Side-chain choices in a minibinder against a phage-type transcriptional regulator

The starting design is a 68-residue minibinder whose three helices lie against a largely helical surface of its target, the protein annotated as "Transcriptional regulator, beta-lactams repressor Phage-type", or possibly one domain of it.

Target sequence: MLNKKLPDSEFKIMKYIWNTGYKTVISKDVADEMEKIYKWKQTTTLTLLLRLTKRGFLASQKIGKHTHYTILIKEKEYLKSETKKLFGGLHNNPLSQLISKLHDKEEVSIDKIDALEKWLRSLQEDEE

Starting binder sequence: QNYESLKEEVDPGIELVKEITDDPKLIEEFRSVLMNGFRELGREFYGVDSPEDADEAAVKIVRMLLSN

The two are predicted to dock like this:
């Protein structure tokens, strides 16, 4: 089974949550916004929040009568992962093919190629 | 205008390529791959289809990736 990007409906929820600027959101607030924008029933949004939790994007905690969701994967982290998938595939990676062409030159500067690869890596990976 | 903005955002990478090779076809091939990749990400991430909107979205993508 191939890894895939978030399904569109789950991605729409994450975009909302990331754009709130908060680390934690309440399920009711998410459901209210999704109903306002997309006309989704509350049960639909709650199901998608559970899927996002299972995928590791959110952590859930019930506090009183409300479920709280905390962001585990930041927007930039998700974007870097998607950038890596786009630029890092073996057979459909035109960037890797271009780097190979640079290595085919007779006068290859290892330091300069390393600098280029570091810049490319900064677009694709977290700097932890 | 959005095209030129996207070009400016990828220029740091293209300047590194220019330090490795003088081949203008290879330099432009790197530029095209980078810009088109970010356009694809921009279209998917912001849900836009027009070329002008894709360039604008791509600029946002690159700025987000390179921000601290």
């Amino acid at each position: 089974m191939l890894n895939k990007k978030l399904p569109d409906s789950e991605f729409k929820i994450m975009k909302y949550i990331w754009n709130t600027g908060y680390k934690t959101v309440i399920s009711k607030d998410v459901a209210d916004e999704m109903e306002k924008i997309y006309k989704w029933k509350q049960t639909t949004t709650l199901t998608l929040l559970l899927r996002l939790t299972k995928r590791g994007f959110l952590a859930s905690q019930k506090i009183g009568k409300h479920t709280h969701y905390t962001i585990l994967i930041k927007e930039k982290e998700y974007l870097k992962s998607e950038t890596k998938k786009l630029f890092g595939g073996l057979h459909n990676n035109p960037l890797s093919q271009l780097i190979s062409k640079l290595h085919d030159k007779e006068e290859v500067s290892i330091d300069k190629i390393d600098a280029l690869e570091k810049w490319l890596r900064s677009l694709q990976e977290d700097e932890e | 205008q959005n095209y030129e903005s996207l070009k400016e955002e990828v220029d740091p990478g293209i300047e590194l390529v220019k330090e490795i090779t003088d081949d203008p076809k290879l330099i432009e091939e790197f530029r095209s791959v980078l810009m088109n990749g970010f356009r694809e990400l921009g279209r998917e991430f912001y849900g836009v289809d027009s070329p002008e909107d894709a360039d604008e979205a791509a600029v946002k993508i690159v700025r987000m990736l390179l921000s601290n």

All structures and changes in binding here are computed, not measured.

From the binder's first helix, Leu16 and Ile20 rest around target Leu116. Along the second, Phe30 and Val33 meet target Leu95 and Leu98, Phe38 meets target Phe87, and Phe45 reaches target Phe11 and Trp18. The third sets Ile61, Met64 and Leu65 against target Leu79. Each candidate makes substitutions in the incumbent, the best binder so far, and is compared with it.

Does arginine in place of Glu44, with phenylalanine in place of Leu65, enhance predicted binding? No, it reduces it sharply. Glu44 forms a salt bridge with target Lys5, while Leu65 nestles among target Leu79, Lys80, Thr83 and Leu123. Charge reversal or crowding could be responsible, but the candidate cannot be placed reliably, so its contacts are unknown.

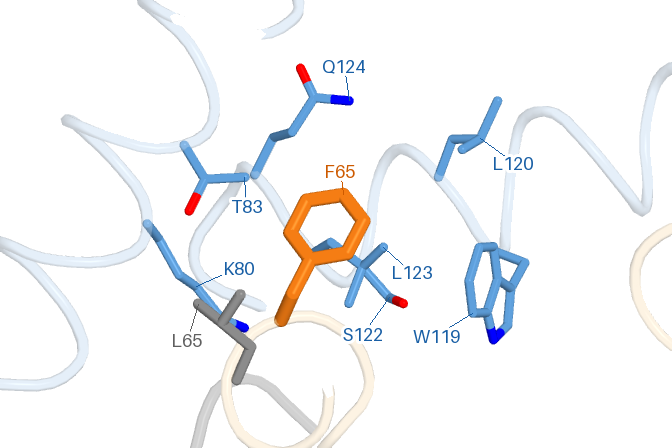
Phenylalanine (orange) in place of Leu65 (gray), overlaid on the earlier design's pose, with target residues including Lys80, Thr83 and Leu123 in blue. The close-ups each come from a single predicted structure, whose polar contacts are dashed; the text counts only contacts that most of the models share.

Is glutamate in place of Val33 likely to strengthen binding? No, it is predicted to weaken it. Both side chains touch target Pro94, Leu95 and Leu98, so the cost probably comes from holding a charge against a nonpolar patch.

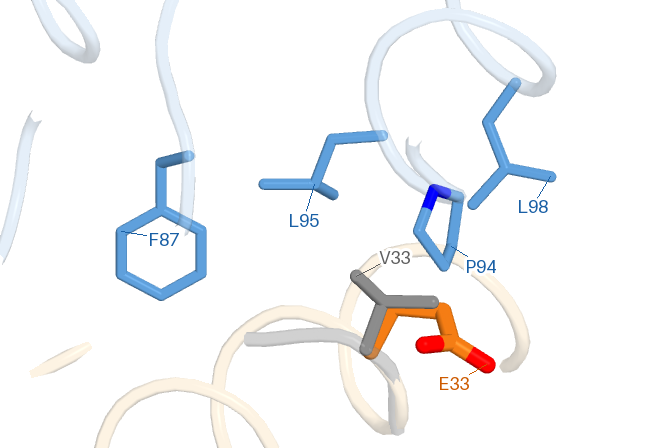
Glutamate in place of Val33, with target Phe87, Pro94, Leu95 and Leu98.

What is the expected effect of leucine in place of Phe38 and lysine in place of Glu40? The pair is expected to diminish binding. The smaller leucine keeps target Phe87 but loses Leu123, while the lysine settles against target Leu86, which the glutamate only grazes. This candidate cannot separate their effects.

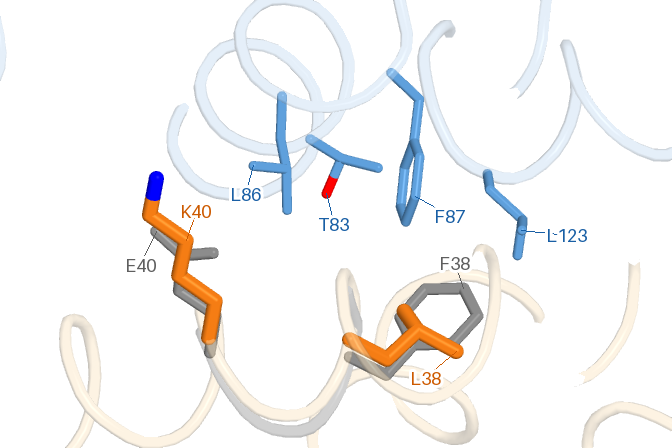
Leucine in place of Phe38 and lysine in place of Glu40, with target Leu86, Phe87 and Leu123.

Does tyrosine in place of Phe45 enhance modelled binding? Yes, it does, and this candidate becomes the incumbent. The ring keeps target Phe11, Glu75 and Leu79 and exchanges Trp18 for Tyr78. It adds a hydrogen bond to target Glu75 and a backbone hydrogen bond with target Lys15. The site apparently suits an aromatic ring with a polar tip.

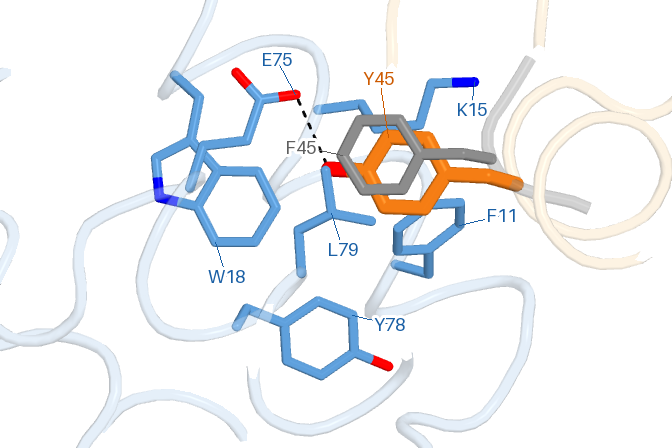
Tyrosine in place of Phe45, with target Phe11, Lys15, Glu75 and Tyr78.

Is tyrosine in place of Phe30, with tryptophan in place of Asn68, likely to strengthen binding? No, much weaker binding is predicted. Binder position 30 stays among target Leu98, Ile99 and Leu116, trading Leu102 for Leu95, while either terminal residue merely brushes target Lys76. A hydroxyl in such oily surroundings is a plausible cause, though it is not tested alone.

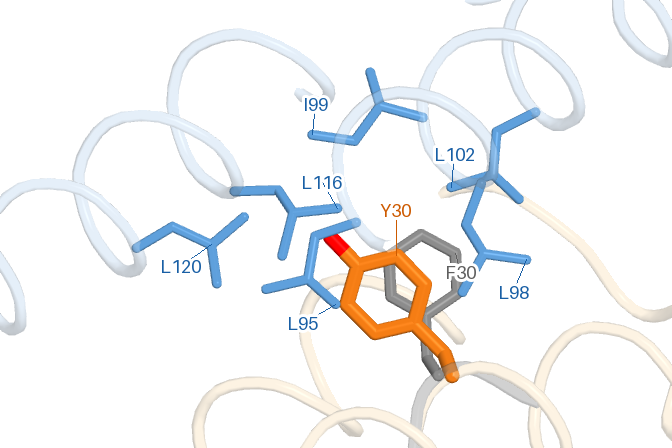
Tyrosine in place of Phe30, with target Leu95, Leu98, Ile99 and Leu116.

What should be expected from valine in place of both Gly13 and Tyr45? Binding is expected to fall steeply. Val13, in the first helix, makes fuller contact with target Trp119. Val45 keeps target Phe11 and Leu79 and picks up Glu82, but loses Glu75, Tyr78 and the tyrosine's hydrogen bonds. Valine seems too short there, although either substitution may contribute.

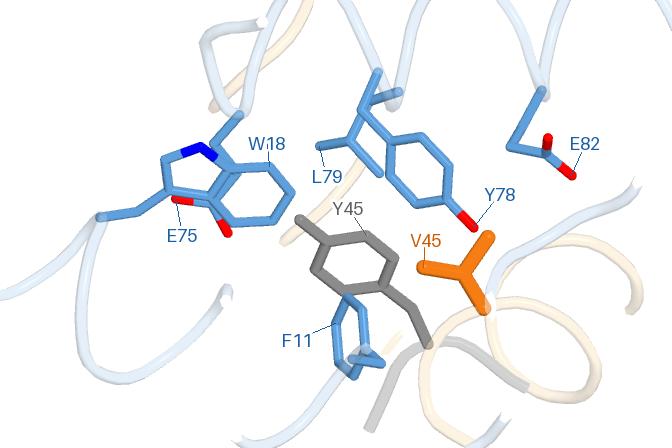
Valine in place of Tyr45, with target Phe11, Glu75, Tyr78 and Leu79.

Does tyrosine in place of Asp23, with glutamine in place of Ser67, enhance computed binding? No, it reduces it greatly. Both are loop positions: in the incumbent, Asp23 skims target Lys105 and Ser67 has a backbone hydrogen bond with target Lys76. Small polar residues may help shape these loops, but there is no dependable model of this complex to explain the loss.

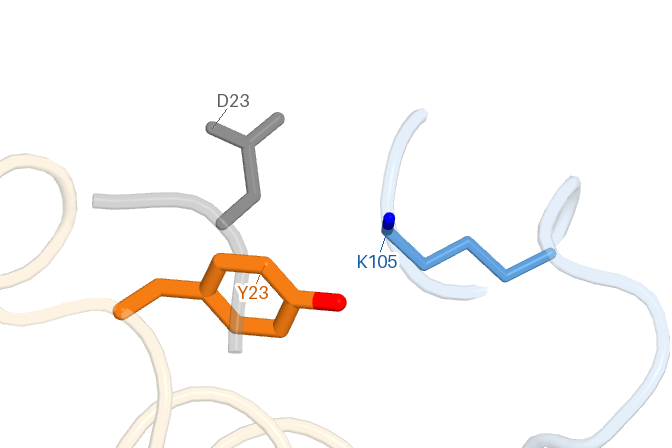
Tyrosine in place of Asp23, overlaid on the earlier design's pose, with target Lys105.

Is isoleucine in place of Val10, with leucine in place of Phe38, likely to strengthen binding? No, the prediction is roughly neutral. Binder position 10 hardly reaches target Trp119 either way, and Leu38 again keeps target Phe87 without Leu123. This hints that Lys40 was the liability in the earlier pairing, unless Ile10 compensates here.

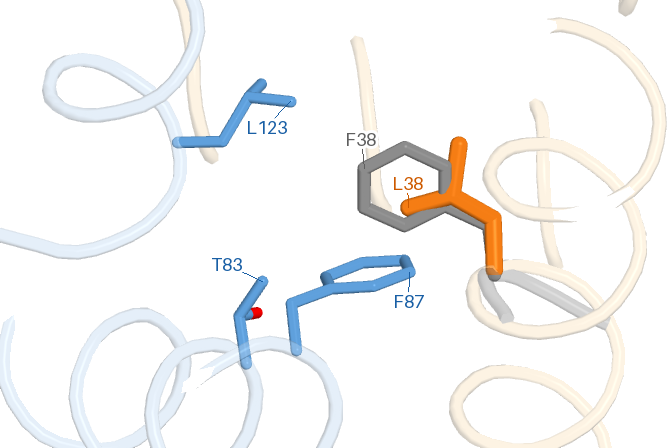
Leucine in place of Phe38, with target Thr83, Phe87 and Leu123.

What is the expected effect of methionine in place of both Leu26 and Phe38? Essentially no effect is expected. Met26, in the second helix, lies against target Lys101 and Leu102 as the leucine does, and Met38 holds target Phe87 while giving up Leu123. Both positions appear to tolerate another sizeable hydrophobic side chain.

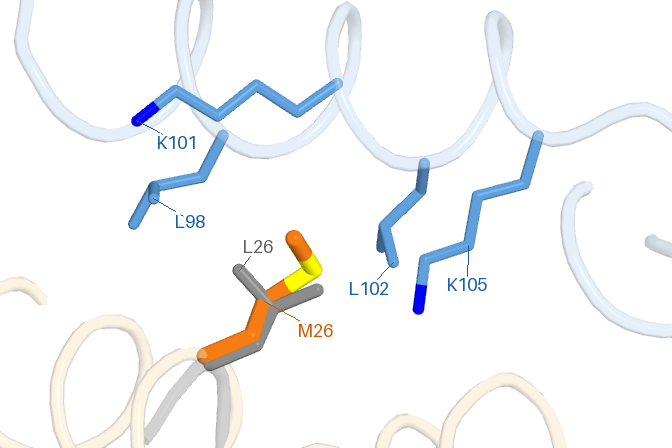
Methionine in place of Leu26, with target Leu98, Lys101 and Leu102.

Does arginine in place of Leu16, with methionine in place of Leu41, enhance predicted binding? No, it reduces it. Arg16 retains target Ala115 and Leu116 but loses Trp119. Met41, in the second helix, adds target Glu82 and Leu86, while binder Leu65 loses target Thr83. A charge on the hydrophobic face of the first helix may outweigh the methionine's wider reach.

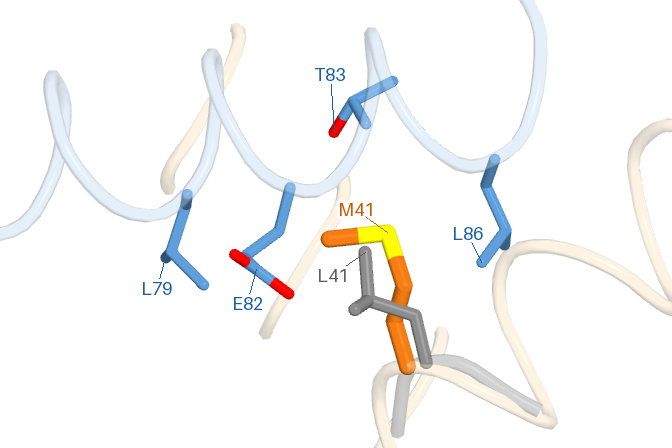
Methionine in place of Leu41, with target Leu79, Glu82, Thr83 and Leu86.

Is lysine in place of Pro12, with tyrosine in place of Met64, likely to strengthen binding? No, it is predicted to stay about the same. Binder position 12 remains at the fringe of target Trp119. Tyr64 keeps target Glu75 and Leu79 and adds packing and hydrogen bonding with Lys76. The contacts do not explain why no gain follows.

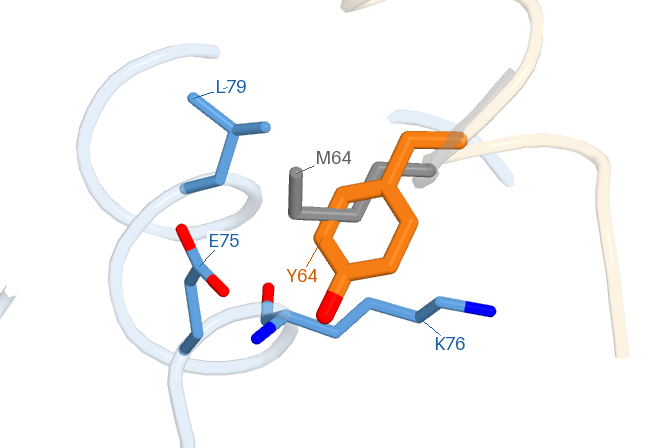
Tyrosine in place of Met64, with target Glu75, Lys76 and Leu79.

What is tyrosine in place of Leu65 expected to do? It is expected to diminish binding severely. The ring keeps target Leu79 and Lys80 but leaves Thr83 and Leu123 for Lys76. Binder Tyr45 also stops packing against target Glu75, and binder Ser67 loses its backbone hydrogen bond with target Lys76. The ring probably fits this site poorly and disturbs its neighbors.

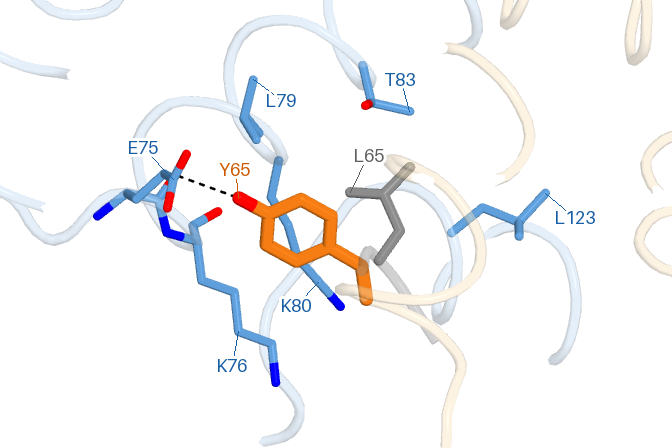
Tyrosine in place of Leu65, with target Lys76, Leu79, Lys80, Thr83 and Leu123.

Does histidine in place of Phe30 enhance modelled binding? No, it reduces it drastically. Phe30 sits among target Leu98, Ile99, Leu102 and Leu116, and the histidine candidate finds no trustworthy placement. Together with the tyrosine result at position 30, this suggests that the patch disfavors polar rings.

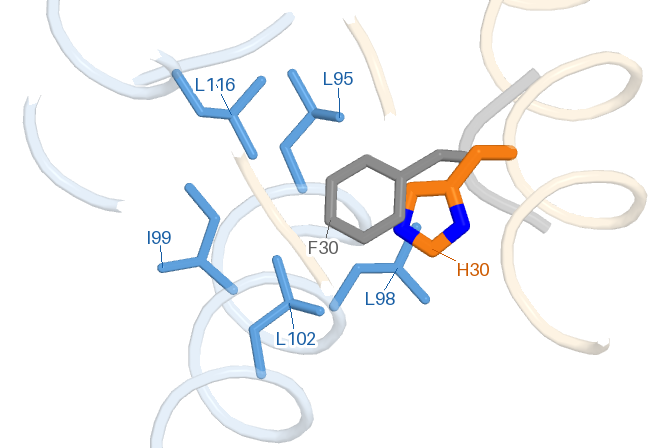
Histidine in place of Phe30, overlaid on the earlier design's pose, with target Leu98, Ile99, Leu102 and Leu116.

Is alanine in place of Val59, with isoleucine in place of Leu65, likely to strengthen binding? Yes, stronger binding is predicted, and both join Tyr45 in the incumbent. Position 59, in the binder's third helix, has no consistent target contact before or after. Ile65 keeps target Leu79, Lys80 and Leu123, while target Thr83 now meets binder Phe38 instead of positions 41 and 65. Subtle repacking or alanine's preference for helices could help, but the contacts do not settle which.

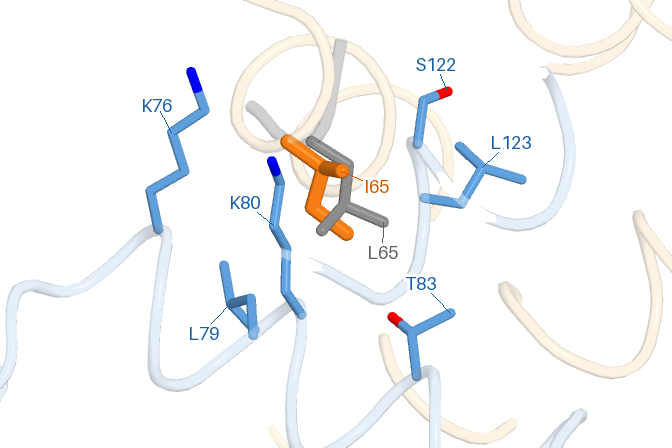
Isoleucine in place of Leu65, with target Leu79, Lys80, Thr83 and Leu123.

What is the expected effect of tyrosine in place of Val33 and phenylalanine in place of Met64? They are expected to enhance binding, and both pass into the incumbent. Tyr33 keeps target Phe87 and Pro94, exchanges Leu95 and Leu98 for Asn92 and Gln97, and hydrogen bonds to the Asn92 backbone. Unlike glutamate, it can plausibly cover the nonpolar patch while reaching a polar rim. Phe64 adds packing and a backbone hydrogen bond with target Lys76, and binder Thr21 gains a hydrogen bond to target Glu106. Neither substitution can be credited alone.

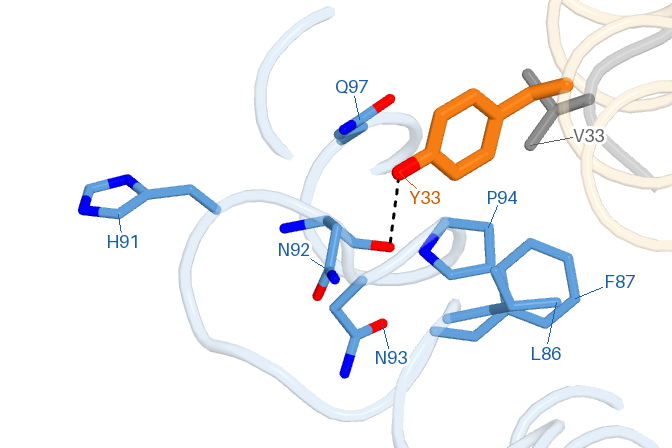
Tyrosine in place of Val33, with target Phe87, Asn92, Pro94 and Gln97.

Does leucine in place of Tyr45, with phenylalanine in place of Leu66, enhance computed binding? No, it reduces it heavily. Leu45 touches only target Lys5 and Tyr78, giving up the tyrosine's hydrogen bonds and most of its packing. Phe66, in the third helix, keeps target Leu123 and swaps Ser122 for Trp119. As with valine, losing the ring at position 45 is a likely cause, though again it is not isolated.

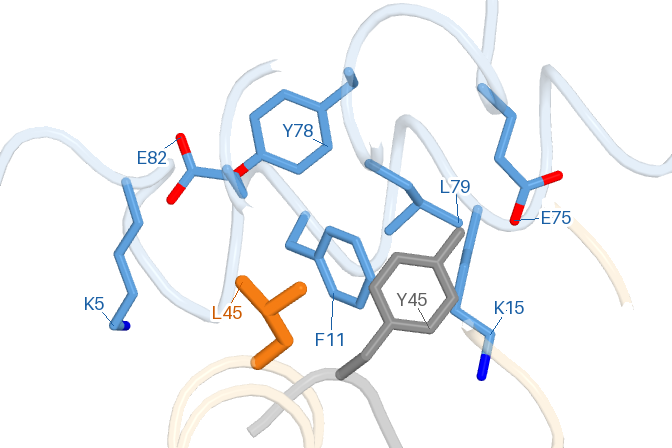
Leucine in place of Tyr45, with target Lys5, Phe11, Glu75 and Tyr78.

The best design overall carries Tyr33, Tyr45, Ala59, Phe64 and Ile65. Its interface is modelled with confidence, and it is predicted to bind far better than the start.

Final binder sequence: QNYESLKEEVDPGIELVKEITDDPKLIEEFRSYLMNGFRELGREYYGVDSPEDADEAAAKIVRFILSN

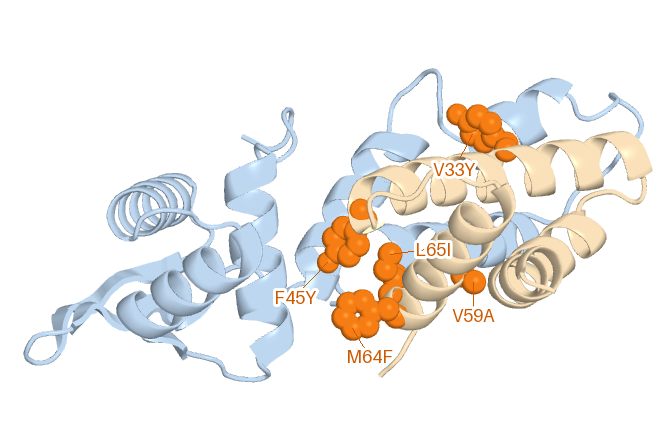
The whole final complex, with the target pale blue, the binder pale orange and the side chains that differ from the start as orange spheres.

Against this target, the predictions favor a broad hydrophobic face with hydrogen bonds at its edges. On the binder, that means Leu16 and Ile20 around target Leu116, phenylalanine at position 30 among the target's leucines, and a branched aliphatic residue at 65 between target Leu79 and Leu123. Tyrosine at 45, bonding to target Glu75, is the one gain traced to a single substitution. Tyr33 with Phe64, and Ala59 with Ile65, are favored as pairs, while positions 26 and 38 appear to accept other hydrophobic residues.

The predictions argue against a polar ring at binder position 30, a negative charge at 33 and an aromatic ring at 65. With less certainty, because the substitutions come paired, they also discourage smaller aliphatic residues at 45, positive charges at 16, 40 and 44, and larger replacements for the loop residues Asp23 and Ser67.